Biochemist: This site on a Tobe domain protein from Bacteroidota mixes acidic and basic side chains with small hydrophobic patches. How does a nanobody satisfy such closely spaced charges and still pack against the surface?

The target sequence: MNILTGKITAIEVSGSLSLVTAVAEDVVLKSIVIETPETASYLQEGRPVKLLFKETEVIIGVGNLSNISLQNRIAGTVSSIEKGSLISRLVINTRLGEIVSVITTRAVEQLNIDINAEVKAMIKTNEMMLSE

The starting nanobody: QVQLQESGGGLVQAGGSLRLSCAASGNIVRDNNMGWYRQAPGKERELVAGINVLGKTKYADSVKGRFTISRDNAKNTVYLQMNSLKPEDTAVYYCAVIESIGSTSLLAVDYWGQGTQVTVSS

This is the structural model for those sequences.
Amino acid sequence: MNILTGKITAIEVSGSLSLVTAVAEDVVLKSIVIETPETASYLQEGRPVKLLFKETEVIIGVGNLSNISLQNRIAGTVSSIEKGSLISRLVINTRLGEIVSVITTRAVEQLNIDINAEVKAMIKTNEMMLSE
Amino acid sequence: QVQLQESGGGLVQAGGSLRLSCAASGNIVRDNNMGWYRQAPGKERELVAGINVLGKTKYADSVKGRFTISRDNAKNTVYLQMNSLKPEDTAVYYCAVIESIGSTSLLAVDYWGQGTQVTVSS
Repeated sequence: MNILTGKITAIEVSGSLSLVTAVAEDVVLKSIVIETPETASYLQEGRPVKLLFKETEVIIGVGNLSNISLQNRIAGTVSSIEKGSLISRLVINTRLGEIVSVITTRAVEQLNIDINAEVKAMIKTNEMMLSE
Repeated sequence: QVQLQESGGGLVQAGGSLRLSCAASGNIVRDNNMGWYRQAPGKERELVAGINVLGKTKYADSVKGRFTISRDNAKNTVYLQMNSLKPEDTAVYYCAVIESIGSTSLLAVDYWGQGTQVTVSS
């Protein structure tokens, strides 16, 4: 489980959904939750928040990524790779600290990802969780 | 599609001033960290000024005290006020959506504008 600490800067509500914008170390991150300020008291601008996401939900991108719908993007460099036969565990050094991604070994090979590769760690807004 | 459109460039004499504007689509300026970069002929693109969503700013040492970045969230526009211009400020200036004002990596730029030429004559 990856855990970042941030602060809520905006909340957009539609029905039972909220699109929450938070800032972690100056990086803008977004989460969609099935909560509103009326149903969850922690959903307030200025409130400290934890941002949590599974290692298996971190998508690794290389090259030009401007035509991809993913909104959470964190630039970094690969510091370690634990290659298994089917699954590889990558550690990415970012300005937010270490982020772990678990992807297929085939993807690592197809993208030619090695130590010191420049990558973006990307997370869907639906896979970004919030906690007090 | 993110669209960033710079304006306000041109020819100016040394010691003069220019104000660059970057109009963005949607709520991009309100919701993102924004930056101004420049690229002089034969040089690499460099960050000139940045502003985060909380209003904190950062400047390159070469422009501190002369340039001011600001934003108007209601107009979805970011500005660069450039005063006391020098011939070495001659460059193409780019508006950008950036991940952080603290990053020096061009990989941390999410979107680039088209650029506007600034030429400072002696």

Structural biologist: The structures and outcomes here are all computed, not measured. With each chain numbered sequentially, the binder starts with Asn33 in CDR1, Asn52 in CDR2, and Ser100 and Ile101 in CDR3 gathered around target Asp26. More of CDR3 lies against target Ala75 and Lys120. Each candidate is compared with the baseline, the best design so far.

Biochemist: Take Gly102 to Asp, in CDR3. Is it predicted to bind less well than the start?

Structural biologist: No, far better, and it becomes the baseline. Glycine only grazes target Asp26 and Arg95, whereas aspartate forms a salt bridge with Arg95, against which binder Glu99 now packs too. That pairing probably outweighs the repulsion from nearby Asp26.

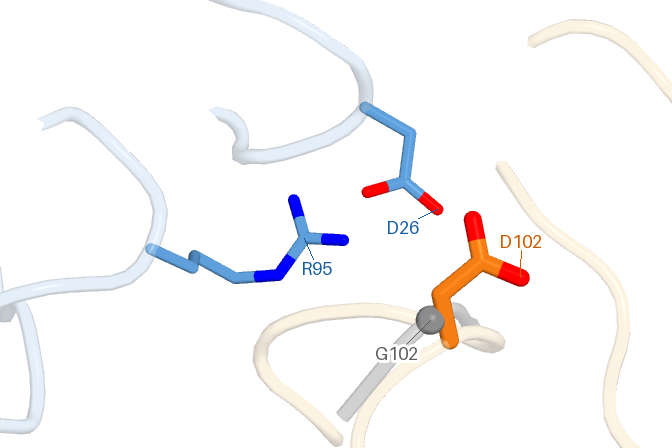
Gly102 to Asp beside target Asp26 and Arg95, with the old side chain gray, the new one orange and target residues blue. Here and below, any dashes link polar atoms that lie close in one sampled model; only those that persist from model to model count as bonds in the text.

Biochemist: Sum up the predicted effect of Leu54 to Thr in CDR2, with Asp102 to Pro, Ala108 to Leu and Tyr111 to Lys in CDR3.

Structural biologist: A steep decline, with no reliable binding arrangement. Proline cannot keep the salt bridge to target Arg95, and lysine puts a positive charge where tyrosine hydrogen-bonds to target Arg73. Either could hurt, but the changes cannot be separated.

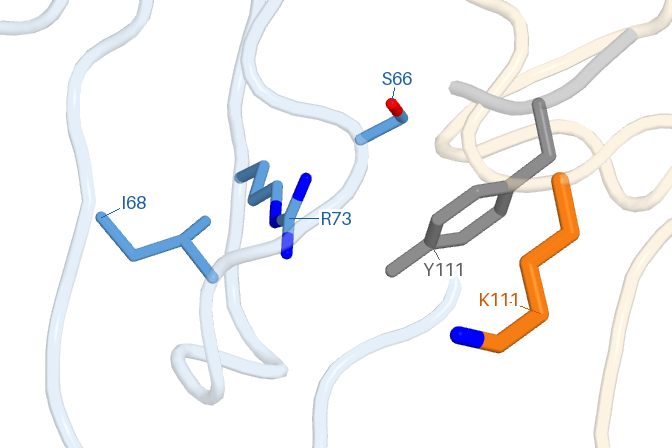
Tyr111 to Lys, with target Ser66, Ile68 and Arg73.

Biochemist: Does Leu54 to Ala compromise predicted recognition?

Structural biologist: No, recognition improves, and the alanine is carried forward. Leucine only brushes target Thr9 and Val23, and alanine makes no lasting contact. Binder Ser100 gains packing on target Asp26 and binder Asp110 on target Arg73, while binder Asn52 loses its packing on Asp26. The local contacts leave the gain unexplained.

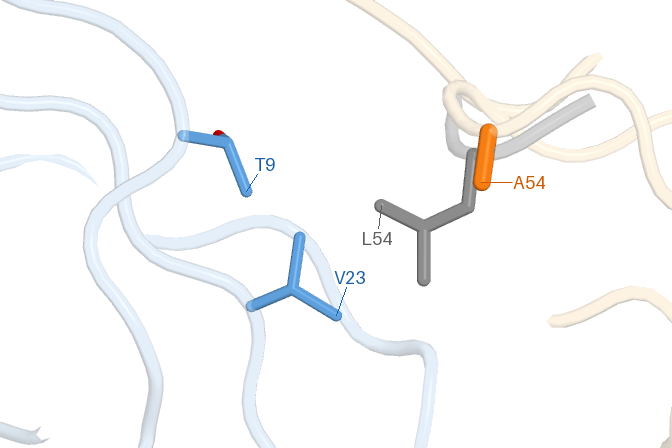
Leu54 to Ala, with target Thr9 and Val23.

Biochemist: If we swap in Asn33 to Arg, Asn52 to Gln, Ser103 to Leu and Tyr111 to Phe, does the modelled hold differ?

Structural biologist: Yes, it is far weaker, and the placement is uncertain. In the baseline both asparagines hydrogen-bond to target Asp26, Asn33 through that residue's backbone, and longer side chains may not fit. Phenylalanine also lacks the hydroxyl available for bonding to target Arg73. No single change can be blamed.

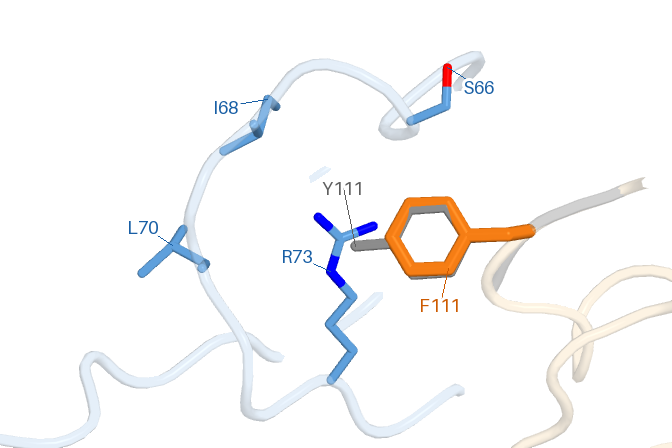
Tyr111 to Phe, overlaid on the earlier design's pose, with target Ser66, Ile68, Leu70 and Arg73.

Biochemist: Is predicted binding preserved, improved or reduced with Leu107 to Trp, Ala108 to Gln, Val109 to Gln and Tyr111 to Trp, all in CDR3?

Structural biologist: Improved, so all four enter the baseline. Like leucine, Trp107 packs on target Ala75 and Glu118 and bonds through its backbone to Lys120. It trades packing on Lys120 for Gly76 and adds a hydrogen bond to Glu118. Gln108 rests on Ala75, which alanine hardly reached, while Gln109 loses valine's backbone bond to Lys120.

Trp111 still packs on target Ser66 and Arg73, but hydrogen-bonds to the Ser66 backbone instead of Arg73. Binder Asp110 gains a salt bridge to Arg73, while binder Asp102 loses both its bridge to target Arg95 and its repulsion from Asp26. Broad rings that donate hydrogen bonds plausibly suit this surface, though the credit belongs to the group.

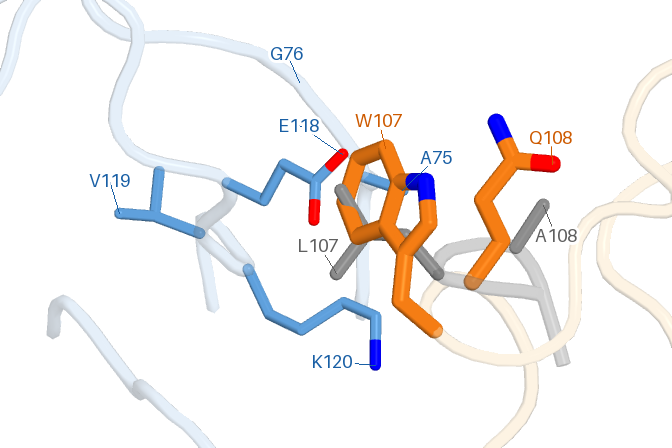
Leu107 to Trp and Ala108 to Gln, with target Ala75, Gly76, Glu118, Val119 and Lys120.

Biochemist: With Asn27 to Leu and Asn32 to Ile in CDR1, plus Glu99 to Trp and Asp110 to Arg, is binding expected to fall below the baseline?

Structural biologist: Yes, far below, with no trustworthy pose. The asparagines make little contact, but Glu99 hydrogen-bonds to the backbone of target Ala75, and Asp110 bridges target Arg73 and Lys120. Reversing the charge between two cations is a likely problem, though it is not isolated here.

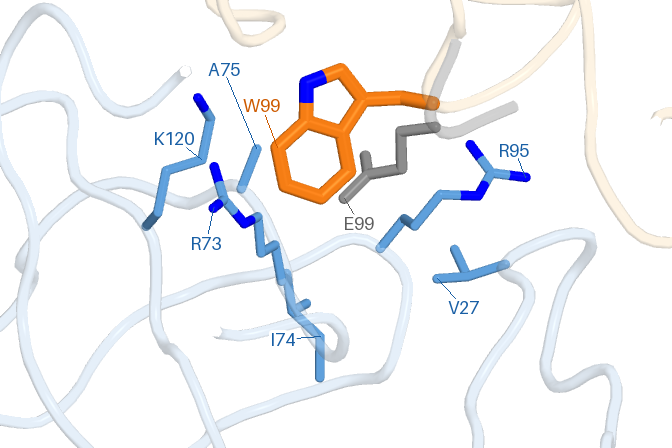
Glu99 to Trp, overlaid on the earlier design's pose, with target Val27, Arg73, Ile74, Ala75, Arg95 and Lys120.

Biochemist: What is predicted for Ser100 to Thr?

Structural biologist: Decline. Threonine keeps serine's packing on target Asp26 and Arg95 and adds Val27, but loses the hydrogen bond to Asp26. The extra methyl may turn the hydroxyl away from its partner.

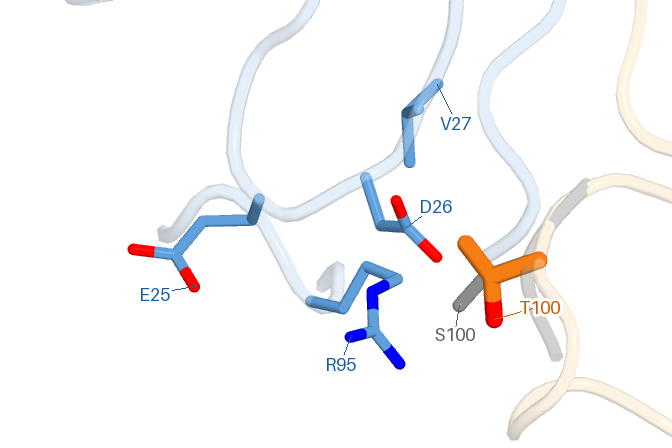
Ser100 to Thr, with target Glu25, Asp26, Val27 and Arg95.

Biochemist: Does Asn52 to Tyr compromise recognition in the prediction?

Structural biologist: Yes, severely. Tyrosine still packs on target Asp26 but loses asparagine's hydrogen bond, and binder Ser100 and Ile101 lose their bonds to Asp26 too. Ser100 and Asp102 engage target Arg95 instead. The ring seems to disrupt the whole network around Asp26.

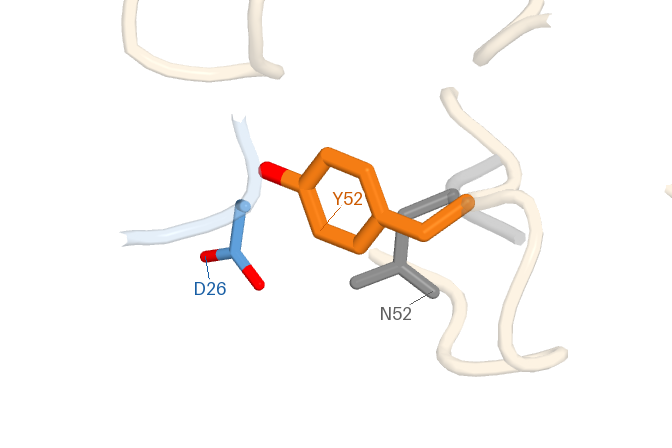
Asn52 to Tyr, with target Asp26.

Biochemist: Swap in Glu99 to Leu, Ile101 to Lys, Asp110 to Glu and Trp111 to Gln. Does the predicted hold change?

Structural biologist: Yes, it weakens greatly, and no dependable pose emerges. Leucine's side chain cannot hydrogen-bond to target Ala75, and glutamine removes the ring lying on target Ser66 and Arg73. Glu110 keeps the charge but alters its reach. Their separate effects are unknown.

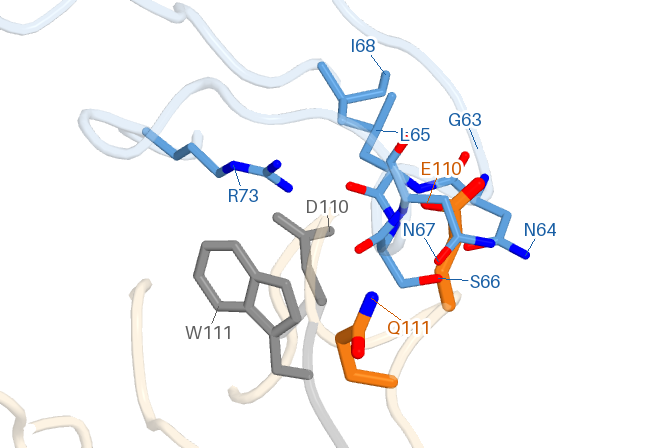
Asp110 to Glu and Trp111 to Gln, overlaid on the earlier design's pose, with target Gly63, Asn64, Leu65, Ser66, Asn67, Ile68 and Arg73.

Biochemist: Is modelled binding preserved, improved or reduced by Val53 to Ile, in CDR2?

Structural biologist: Preserved, and the baseline keeps valine. Valine skims target Val23 and Val28, whereas isoleucine packs on Val28, and binder Asp31 gains packing on target Lys30. The added contact apparently counts for little.

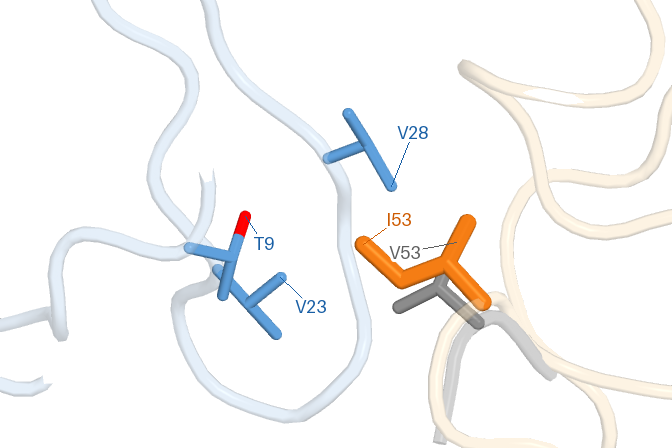
Val53 to Ile, with target Thr9, Val23 and Val28.

Biochemist: Is a candidate with Asn32 to Thr, Ser103 to Glu, Trp107 to His and Asp110 to Met expected to bind less well?

Structural biologist: Yes, much less well, and its position is unresolved. Asn32 and Ser103 are peripheral, so suspicion falls on the other two. Histidine offers less surface to target Ala75, Gly76 and Glu118, and methionine cannot form salt bridges with target Arg73 and Lys120.

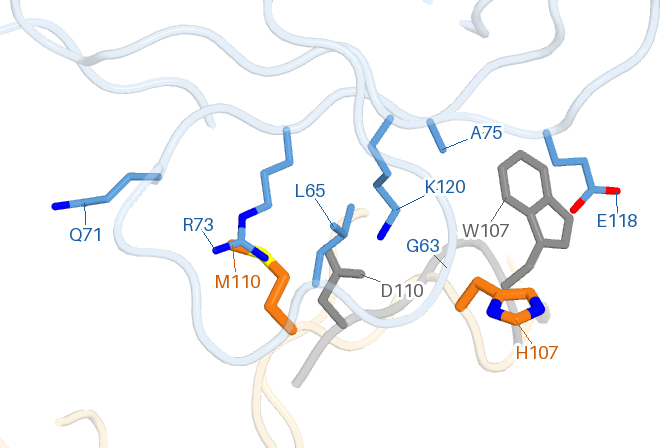
Trp107 to His and Asp110 to Met, with target Gly63, Leu65, Gln71, Arg73, Ala75, Glu118 and Lys120.

Biochemist: Briefly, what is the predicted consequence of Glu99 to Trp alone?

Structural biologist: A large decline. Tryptophan keeps the packing on target Val27 and adds Ala75 and Arg95, but the hydrogen bond to the Ala75 backbone disappears, as does binder Ser100's packing on target Asp26. Bulk seems a poor substitute for that polar contact.

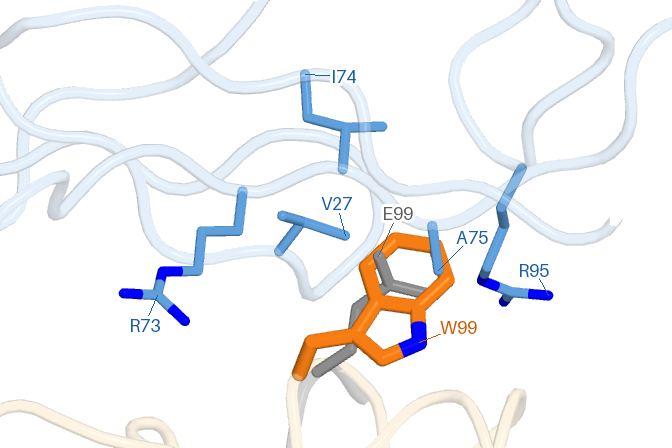
Glu99 to Trp, with target Val27, Arg73, Ile74, Ala75 and Arg95.

Biochemist: Does Ile101 to Phe compromise modelled recognition?

Structural biologist: Yes, it does. The backbone hydrogen bond to target Asp26 survives, but binder Ser100 switches its bond from Asp26 to target Arg95, and binder Asn52 stops packing on Asp26. The larger side chain probably unsettles its neighbours.

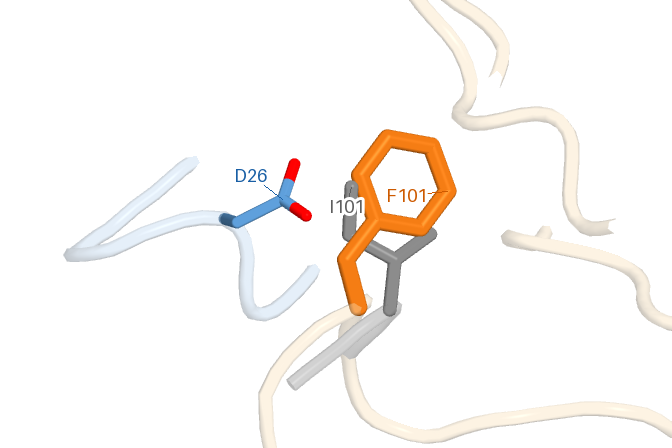
Ile101 to Phe, with target Asp26.

Biochemist: With Asn33 to Val, Ile101 to Trp, Ser103 to Gly and Asp110 to Leu, is the hold predicted to differ?

Structural biologist: Yes, it is far poorer, with no credible placement. Valine lacks the amide for bonding to the target Asp26 backbone, tryptophan adds bulk beside that network, and leucine offers no charge to target Arg73 and Lys120. Any of these could contribute.

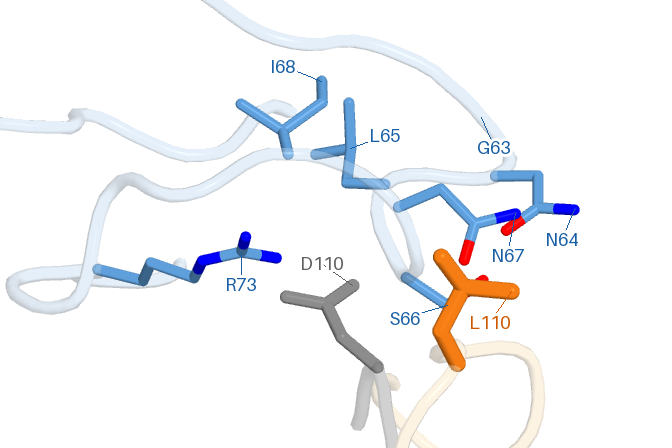
Asp110 to Leu, overlaid on the earlier design's pose, with target Gly63, Asn64, Leu65, Ser66, Asn67, Ile68 and Arg73.

Biochemist: Does Gln109 to Glu preserve, improve or reduce predicted binding?

Structural biologist: It reduces it sharply. Glutamine scarcely meets target Lys120, and glutamate forms a salt bridge with it. However, binder Trp107 leaves target Ala75 and Gly76 for Gln71, binder Asn52 loses packing on target Asp26, and binder Asp102 comes near Asp26's like charge. The new pairing seems to pull CDR3 out of position.

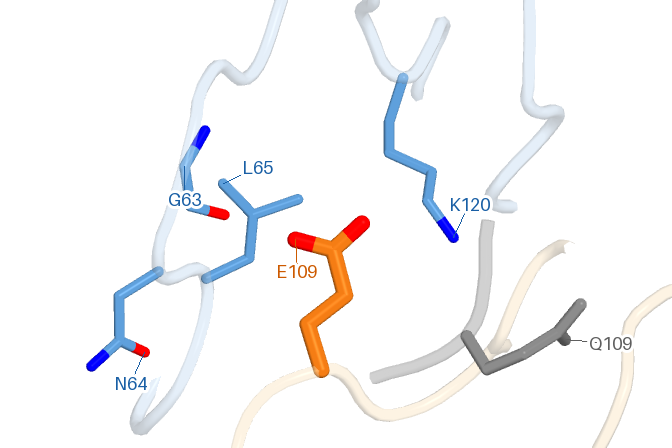
Gln109 to Glu, with the old binder overlaid on the new pose, beside target Gly63, Asn64, Leu65 and Lys120.

Biochemist: Which design comes out best?

Structural biologist: The one carrying Ala54, Asp102, Trp107, Gln108, Gln109 and Trp111. It is predicted to bind far better than the start, with a confidently modelled interface.

Its sequence: QVQLQESGGGLVQAGGSLRLSCAASGNIVRDNNMGWYRQAPGKERELVAGINVAGKTKYADSVKGRFTISRDNAKNTVYLQMNSLKPEDTAVYYCAVIESIDSTSLWQQDWWGQGTQVTVSS

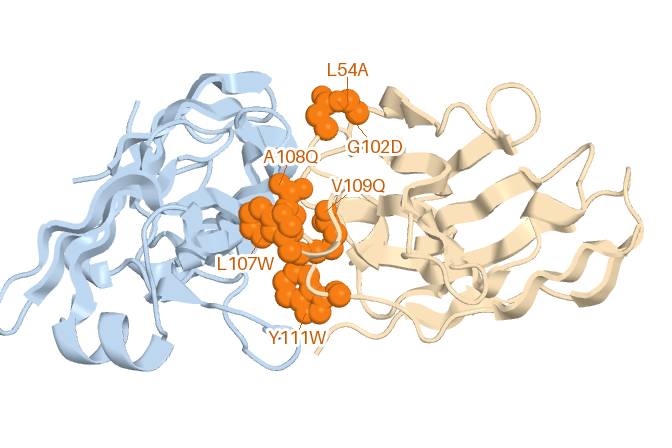
The final complex, with the target pale blue, the binder pale orange and side chains that differ from the start as orange spheres.

Biochemist: So what does this target want from a binder?

Structural biologist: The predictions favor an intact hydrogen-bond network around target Asp26, supplied by binder Asn33, Asn52, Ser100 and the Ile101 backbone, with Glu99 bonding to the target Ala75 backbone. They favor Asp110 between target Arg73 and Lys120, although it is never changed alone, and, as part of a group, tryptophans at binder 107 and 111 that both pack and hydrogen-bond. Alanine suffices at binder 54, and aspartate beats glycine at 102, though its salt bridge does not persist.

They disfavor added bulk at binder 52, 99, 100 and 101, and glutamate at 109. Extra packing or a new salt bridge appears not to pay when it displaces the contacts already there.